Researcher: The target is a PadR family transcriptional regulator from Bacteria.
Target sequence: MSVKQYPSKHDFERGDSASGLSGRRRRGKLFDSAQFQLVLLRLIADHDRHGYELMRDIEERTGGNYVPSPGVVYPTLTLLVEMGLIAETDMSGSRKIFTITDAGRAKLAKHADQAQHLLSRIDSLRDKTSRADTTPVRRAMGNLREVLMSRLFRSDTTNKQILEAARIIDEAAGQIERLQLR
Starting nanobody, our first baseline: QVQLVESGGGVVQPGRSLRLSCAASGSISRINLMGWYRQAPGKQRELVASIVSEGGYTNYADSVKGRFTISRDNSKNTMYLQMNSLKPEDTAVYYCYARVLPDGPRRPFDYTTYWGQGTQVTVSS

Structure prediction before any mutation:
């Protein structure tokens, strides 16, 4: 049996102990901290990635049934860098590419069976329905919002840059409107 | 601005326990990660433990795993490090740190790190 981490009494699963009524989704951690670190490490070992791409890849593999929060993913990536398991490319701004290190590969090799099991569990969450899933569109819109926030909604952004961004978005909307959906 | 105040350090015998506290004040709503580093004389500062604000995910250095427990009390804006089964090699100055995202649109890697002043932990017979 694996050793269980002693949970904090404080506010882990806050909705489970403090909520009056049930039915909320706040208790739905799929992975504990160590498992989540292994999942991220394994995905980065396959391909160098941005943090957004990790969330997108997990979303695609689960068919949208599990999408990790940016508020969990990004701090965890910085911890993996601090631990020497991944490295970031020297890129300015808020979009960094992560690559695995030799130490990261050694950790994966040490836990290879667990890492494979976790990926299989992720794959098993995929929705089996044939209905059109809007999750890819929601993901793409989230990425657009992040790019706008990191690149354009800054104090040094010019009106010309804002207008050019608006033109690009309007053109995308026009192309979508012209899709063969009828 | 965030201010961090550590307490709870001291001198103890091997095998004993200490609990460190780190009280956070100021613009604390934007903290996305808190934790502890330590620095022994003549050595580089090393990560000991951390806790992610969202979801409560924790991380521990291999050298302290199973002996140390990090936790956070949001009602008091205080983080704790429970250090059990202390060893002489745990002797160091322990620093609380917090990573704070800027106000406005979320920029996940454009954070500022704030440090406490440090508290000495000495484990000796």
């Amino acid at each position: 049996m694996s050793v269980k981490q002693y949970p904090s009494k404080h506010d882990f699963e806050r909705g489970d102990s403090a909520s009056g009524l049930s039915g909320r989704r706040r208790r739905g951690k799929l992975f504990d901290s160590a498992q989540f670190q292994l999942v991220l490490l394994r995905l980065i070992a396959d391909h160098d990635r941005h943090g957004y791409e990790l969330m997108r890849d997990i979303e695609e593999r689960t068919g949208g049934n599990y999408v990790p929060s940016p508020g969990v993913v990004y701090p965890t990536l910085t911890l993996l860098v601090e631990m020497g398991l991944i490295a970031e490319t020297d890129m300015s701004g808020s979009r960094k590419i992560f690559t695995i290190t030799d130490a990261g590969r050694a950790k994966l090799a040490k836990h290879a069976d667990q890492a494979q099991h976790l990926l299989s569990r992720i794959d098993s969450l995929r929705d089996k329905t044939s209905r059109a899933d809007t999750t890819p569109v929601r993901r793409a819109m989230g990425n657009l919002r992040e790019v706008l926030m990191s690149r354009l909604f800054r104090s040094d952004t010019t009106n010309k840059q804002i207008l050019e961004a608006a033109r690009i978005i309007d053109e995308a909307a026009g192309q979508i409107e012209r899709l063969q959906l009828r | 601005q965030v201010q961090l105040v550590e307490s709870g350090g001291g001198v103890v015998q091997p095998g004993r326990s200490l609990r460190l506290s780190c009280a956070a004040s100021g613009s604390i709503s934007r903290i996305n990660l808190m934790g502890w580093y330590r620095q022994a004389p003549g050595k580089q500062r090393e990560l000991v433990a951390s806790i992610v604000s969202e979801g409560g995910y924790t991380n521990y250095a291999d050298s302290v795993k199973g002996r140390f427990t990090i936790s956070r009390d949001n009602s008091k804006n205080t983080m704790y490090l429970q250090m059990n089964s202390l060893k002489p090699e745990d002797t160091a100055v322990y620093y609380c740190y917090a990573r704070v995202l800027p106000d406005g649109p979320r920029r996940p890697f454009d954070y500022t790190t704030y440090w406490g002043q440090g508290t000495q932990v000495t484990v000796s017979s």
All structures and effects here are computed, scored at the interface by a structure prediction model, and no experiment has confirmed them.

Researcher: Take a mutant with two CDR1 replacements, R30→S and L33→I, and one in CDR2, N59→H. How does it fare?

Modeller: It is predicted to destabilize the complex strongly, so the baseline stays. In the baseline, binder L33 rests against the target's L79, while N59 hydrogen-bonds to the target's Q37 and touches its M83. R30 has no lasting contact. For the mutant, the model cannot settle on a binding arrangement. The contacts don't explain so large a loss, since L33→I is a mild swap and R30 isn't engaged.

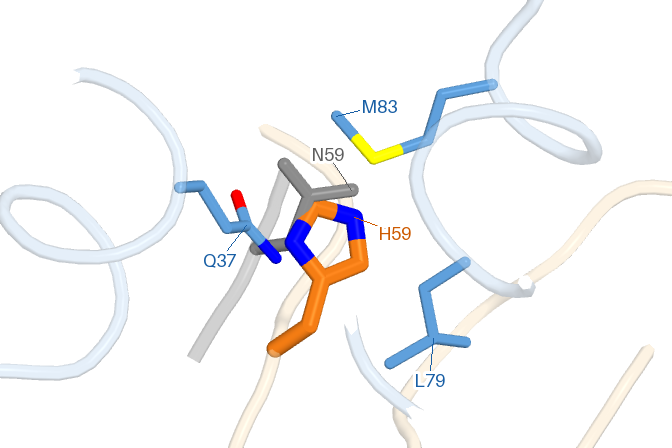
Close-up of N59→H, with the old side chain in gray, the new one in orange and target residues Q37, L79 and M83 in blue. Here and below, any dashes link polar atoms that lie close in one sampled model; only those that persist from model to model count as bonds in the text.

Researcher: What about E54→R and Y57→S in CDR2, together with Y97→E and P105→V in CDR3?

Modeller: Predicted binding is greatly reduced, and the baseline is kept. There, E54 hydrogen-bonds to the target's S69 and lies against G71 and V72. Y57 covers K29, S33, F36 and V72, and its side chain bonds to the backbone of F31. P105 meets M149, and Y97 only grazes L79 and E82. None of this is reliably placed in the mutant. One possible reason is charge: Y97→E sets an acid near the target's own acid, E82.

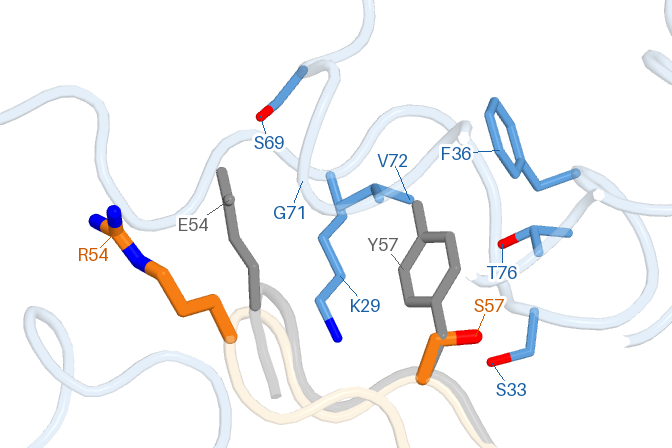
Close-up of Y57→S and E54→R, with the mutant laid onto the baseline's pose near target residues K29, S33, F36, S69, G71 and V72.

Researcher: Now V52→I, Y57→E and T58→F in CDR2, plus R107→M in CDR3.

Modeller: This mutant too is predicted to destabilize the complex by a wide margin; nothing is carried forward. V52 normally sits against the target's P75, Y57 has the broad contacts already described, and T58 hydrogen-bonds through its backbone to S33. R107 has only a glancing touch on S94, S150 and R154. The predicted pose becomes unreliable. Size may contribute, as F58 is far bulkier than T58, but four replacements came together.

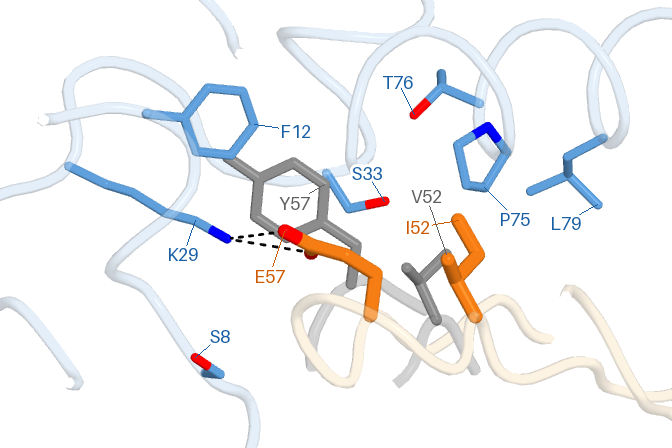
Close-up of Y57→E and V52→I near target residues K29, S33, P75, T76 and L79.

Researcher: Suppose two aromatics become glycine: Y57→G in CDR2 and F109→G in CDR3.

Modeller: A large drop in predicted binding follows, and the baseline stands. Besides Y57's contacts, this removes the side chain of F109, which lies against the target's Y74, T78, K96 and F98. The model finds no dependable arrangement for the pair. Perhaps losing two aromatic surfaces at once is too much when nothing else in the mutant makes up for them. The result doesn't say how either glycine would do alone.

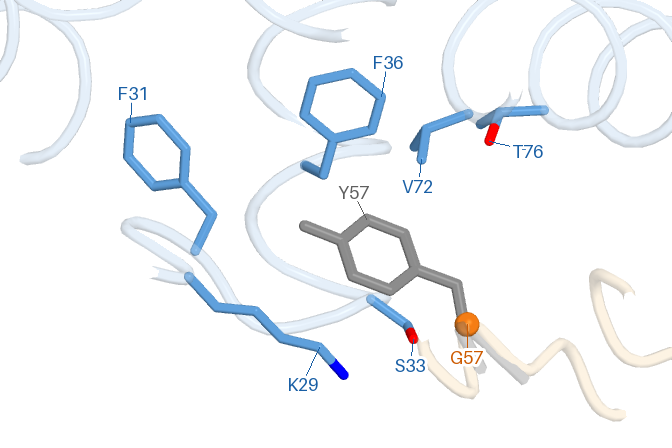
Close-up of Y57→G, with the mutant laid onto the baseline's pose near target residues K29, F31, S33, F36, V72 and T76.

Researcher: Next, L33→H in CDR1, G55→Q in CDR2, and F109→N and Y111→S in CDR3.

Modeller: The complex is predicted to be strongly destabilized, so the baseline is unchanged. L33 and F109 lose their nonpolar side chains. G55 had a backbone hydrogen bond to the target's K29, and Y111 lightly met T78. No trustworthy pose remains in which to trace these contacts. Polarity is a plausible factor, because H33 suits the greasy side chain of the target's L79 less well than leucine does.

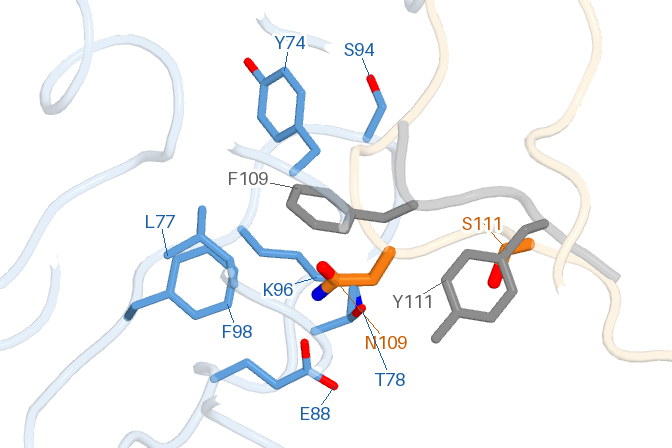
Close-up of F109→N and Y111→S, with the mutant laid onto the baseline's pose near target residues Y74, L77, T78, K96 and F98.

Researcher: And four replacements within CDR2: S50→M, E54→R, T58→N and N59→D?

Modeller: Predicted binding is reduced severely; the baseline remains. S50 is a small residue against the target's L79, E54 bonds to S69, T58's backbone bonds to S33, and N59 bonds to Q37. The mutant's placement is too uncertain to show what replaces them. The larger M50 may crowd the surface near L79, though the set can't separate that from the other three changes.

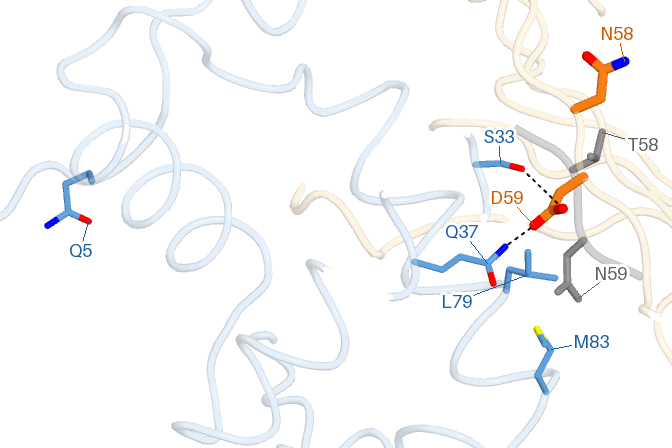
Close-up of N59→D and T58→N near target residues S33, Q37, L79 and M83.

Researcher: Consider V52→Q and N59→T in CDR2, with P108→V and Y111→T in CDR3.

Modeller: It is predicted to destabilize the complex by a large amount, and the baseline holds. Here the new contacts can be followed. Q52 still meets the target's P75, but T59 merely brushes S33 and Q37, where N59 had hydrogen-bonded to Q37 and touched M83. V108 loses P108's contact with Y74, and T111 reaches nothing lasting. The binder also shifts, costing S50's contact with L79, R99's hydrogen bond to T78 and P105's contact with M149. T59's shorter side chain may partly explain the weaker link to Q37.

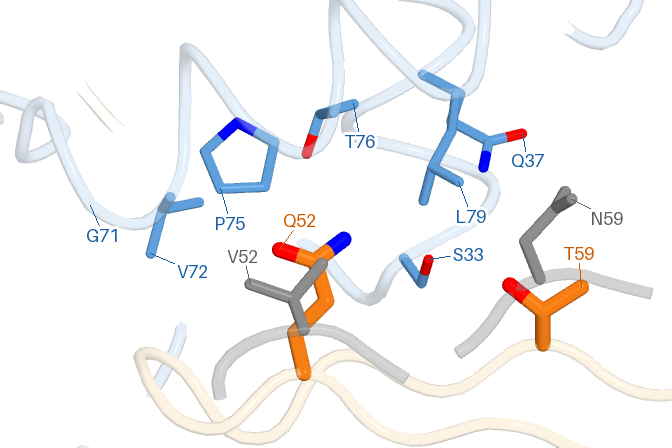
Close-up of V52→Q and N59→T near target residues S33, Q37, V72, P75, T76 and L79.

Researcher: What do G55→E in CDR2 and Y97→D, R99→E and Y111→L in CDR3 do?

Modeller: They greatly reduce predicted binding, leaving the baseline as it was. R99 hydrogen-bonds to the target's T78 and forms a salt bridge with E82. With E99 the charge is reversed, and the model offers no reliable pose. Repulsion between E99 and the target's E82 is a likely contributor, with D97 possibly adding to it. The other replacements still share in the result.

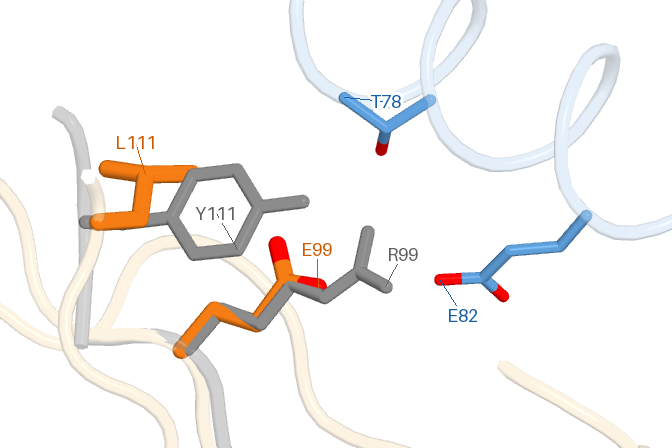
Close-up of R99→E and Y111→L, with the mutant laid onto the baseline's pose near target residues T78 and E82.

Researcher: Let's put L33→I in CDR1 and N59→H in CDR2 with R99→K in CDR3.

Modeller: This mutant is predicted to stabilize the complex, a plain gain, and all three replacements enter the baseline. I33 touches the target's P75 and T78 as well as L79. H59 keeps the hydrogen bond to Q37 and exchanges M83 for L79. K99 keeps the salt bridge with E82 and lies against T78. Y97 gains a hydrogen bond to E82, while N32 loses P75 and P105 loses M149. Conserving the positive charge at 99 probably helps, but the gain belongs to the trio.

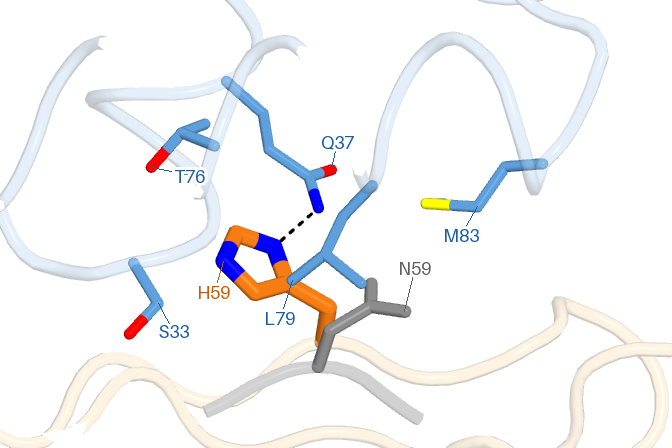
Close-up of N59→H near target residues S33, Q37, T76, L79 and M83.

Researcher: From that baseline, try R30→S in CDR1, G55→D in CDR2 and R106→G in CDR3.

Modeller: Predicted binding falls sharply, and none of the three is kept. G55 bonds to the target's K29 through its backbone, R106 just grazes S94, and R30 has no lasting partner. The mutant yields no dependable pose. An acid near K29 is sensible charge chemistry, and the two arginines do little at the interface, so the contacts don't explain the loss.

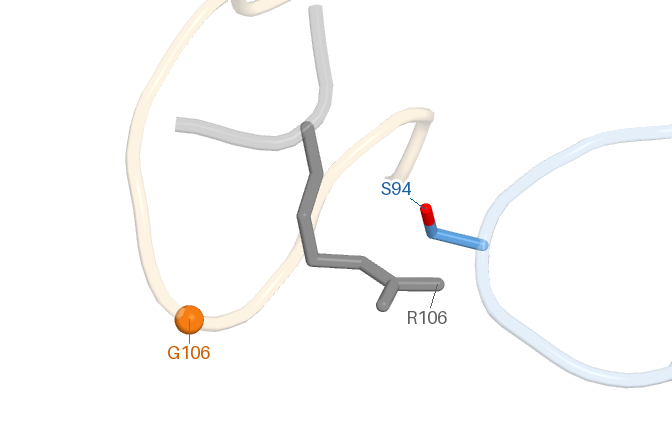
Close-up of R106→G, with the mutant laid onto the baseline's pose near target residue S94.

Researcher: How about E54→I in CDR2 with R106→P and F109→Y in CDR3?

Modeller: The complex is predicted to be heavily destabilized; the baseline stays. I54 keeps contact with the target's G71 but loses V72 and the hydrogen bond to S69. P106 makes a faint contact with F153. Y109 leaves L77, K96 and F98, keeps Y74, and gains P70 and a side-chain hydrogen bond to the backbone of G71. As the pose shifts, I33 loses L79, Y37 loses its hydrogen bond to E82, and H59 trades Q37 for M83. Isoleucine's nonpolar side chain cannot replace E54's bond to S69, which may be part of the cost.

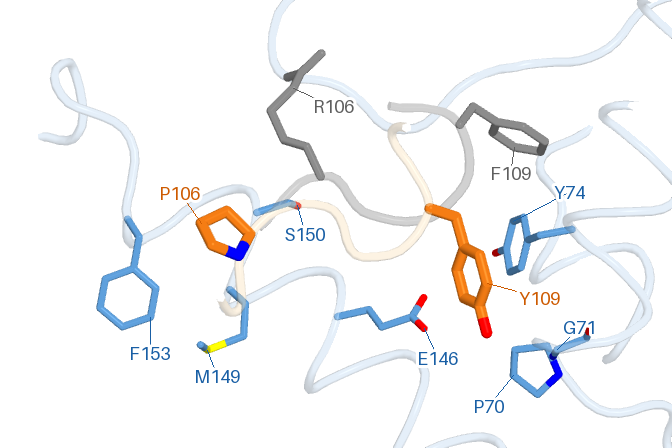
Close-up of F109→Y and R106→P, with the old binder laid onto the new pose near target residues P70, G71, Y74, M149 and F153.

Researcher: Two neighbours in CDR2 now: G55→D and Y57→G.

Modeller: Together they are predicted to stabilize the complex, clearly though not hugely, and both join the baseline. D55 forms a salt bridge with the target's K29 and touches V72. G57 gives up nearly everything Y57 held, keeping a slight contact with S33. The binder shifts, and Y97 loses its hydrogen bond to E82. The new pairing of opposite charges may outweigh the lost aromatic contacts, but neither replacement is tested alone.

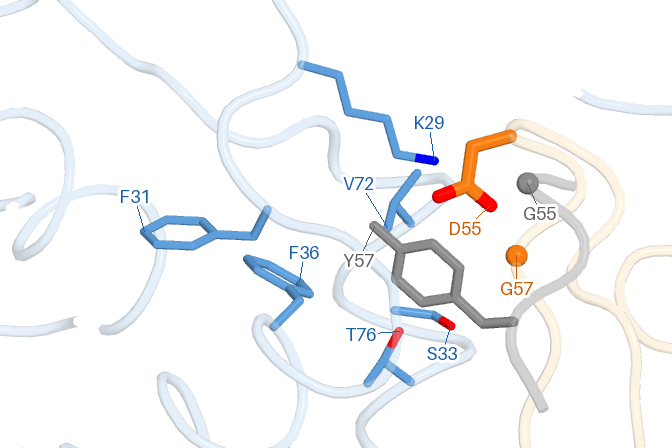
Close-up of Y57→G and G55→D near target residues K29, F31, S33, F36, V72 and T76.

Researcher: What if the new baseline takes I33→V in CDR1, G57→P in CDR2, and F109→I and Y111→M in CDR3?

Modeller: A large loss of predicted binding results, so the baseline is retained. I33 touches the target's P75, T78 and L79. F109 covers Y74, L77, K96 and F98, and Y111 meets T78. The prediction gives no firm position for their replacements. V33 is smaller than I33 and may cover less of the nonpolar surface, though this can't be separated from the other changes.

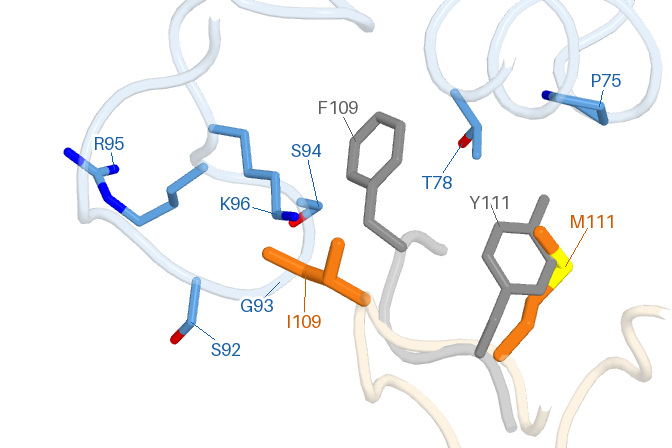
Close-up of F109→I and Y111→M, with the mutant laid onto the baseline's pose near target residues P75, T78, G93, S94 and K96.

Researcher: Three replacements in CDR3: Y97→N, R106→G and F109→G.

Modeller: They are predicted to destabilize the complex strongly, and the baseline doesn't change. F109 is the only one of the three with substantial contacts; Y97 lightly meets the target's L79 and E82, and R106 is unengaged. The mutant's pose can't be trusted. Losing the F109 ring is the most visible change, but the contacts don't establish it as the cause.

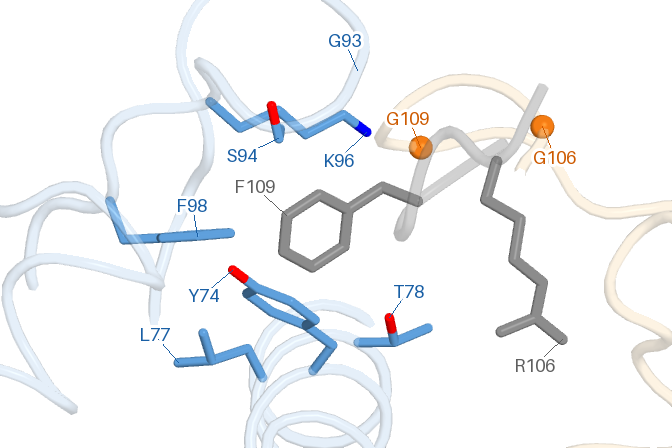
Close-up of F109→G and R106→G, with the mutant laid onto the baseline's pose near target residues Y74, L77, S94, K96 and F98.

Researcher: Now N32→K in CDR1, with Y97→N, L101→K and F109→G in CDR3.

Modeller: Predicted binding is improved, again by a plain margin, and all four are carried forward. K32, N97 and K101 make no lasting contact with the target. G109 loses F109's side-chain contacts but gains a backbone hydrogen bond to K96. The pose shifts: Y37 now lies against E82, and R107 forms a salt bridge with D90 despite sitting near the like-charged K96. That new R107–D90 attraction may help offset the missing ring. The set as a whole earns the gain.

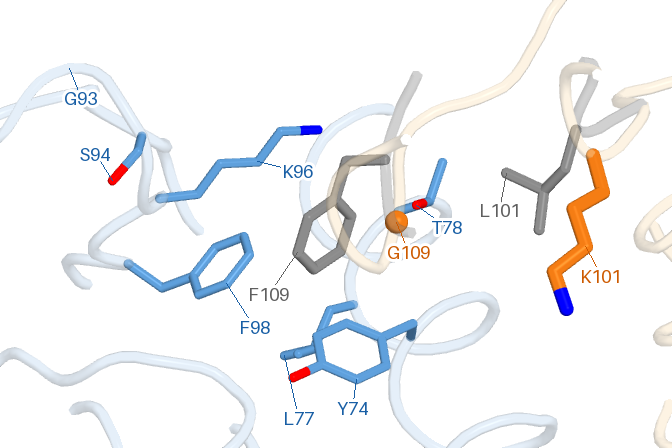
Close-up of F109→G and L101→K near target residues Y74, L77, T78, S94, K96 and F98.

Researcher: And I28→T in CDR1, S53→I in CDR2 and R106→G in CDR3?

Modeller: Predicted binding is essentially unchanged, so these three are not adopted. None of the positions has a lasting target contact before or after, which probably accounts for the flat result. The one difference is elsewhere: D55 gains a backbone hydrogen bond to the target's K29.

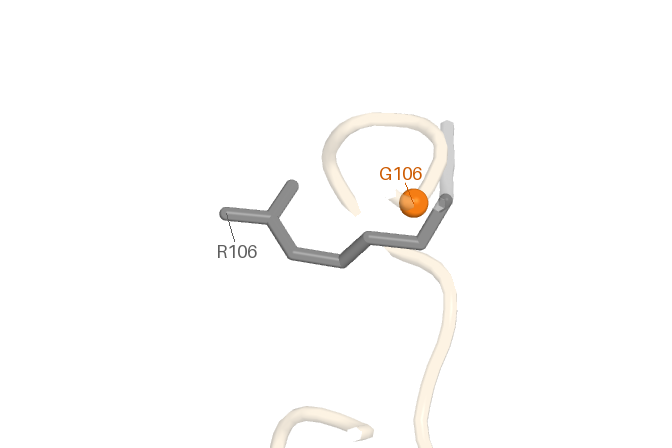
Close-up of R106→G, with the old binder laid onto the new pose and no target residue close enough to be drawn.

Researcher: Which design is best overall?

Modeller: The baseline carrying N32→K, L33→I, G55→D, Y57→G, N59→H, Y97→N, R99→K, L101→K and F109→G. Its predicted binding is far better than the start's, and its interface is modelled with confidence.
Final nanobody: QVQLVESGGGVVQPGRSLRLSCAASGSISRIKIMGWYRQAPGKQRELVASIVSEDGGTHYADSVKGRFTISRDNSKNTMYLQMNSLKPEDTAVYYCNAKVKPDGPRRPGDYTTYWGQGTQVTVSS

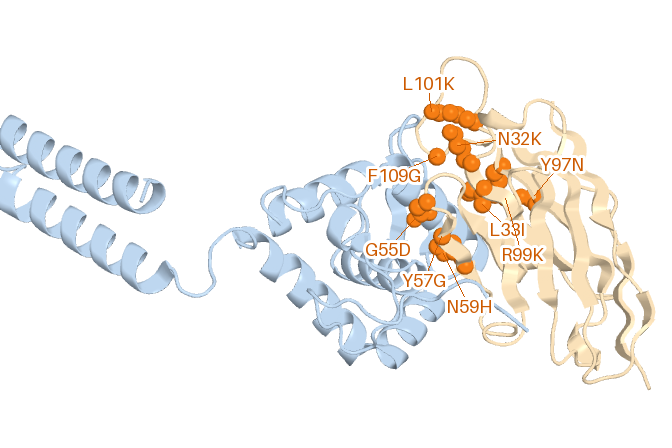
The whole final complex, with the target in pale blue, the binder in pale orange and the side chains that differ from the start as orange spheres.

Researcher: So what does this target want from a binder?

Modeller: The predictions favor matched charges around a compact nonpolar patch. On the binder, position 99 needs a positive side chain facing the target's E82: lysine serves in the final design, while glutamate appears only in a failing set. D55 pairs with K29, R107 with D90, D110 with K96 and D62 with K107. G55→D also sits in one losing set, so its value may depend on its surroundings.

For the nonpolar patch, I33 meets P75, T78 and L79, V52 meets P75, and P108 meets Y74. Small S50 fits beside L79. E54 is worth keeping for S69, since both arginine and isoleucine there appear only in losing sets. T58 holds S33 through its backbone, and H59 combines a hydrogen bond to Q37 with contact to L79.

Large aromatics at 57 and 109 aren't essential: the final design has glycine at both. Yet that same pair fails in the starting design, so the rest of the binder matters. The predictions advise against acids at 97 or 99, near E82, and, more tentatively, against bulk at 50 or 58. Y111 is best left alone, as every set that changes it loses. Most replacements were tested in groups, so these are leanings, not isolated effects.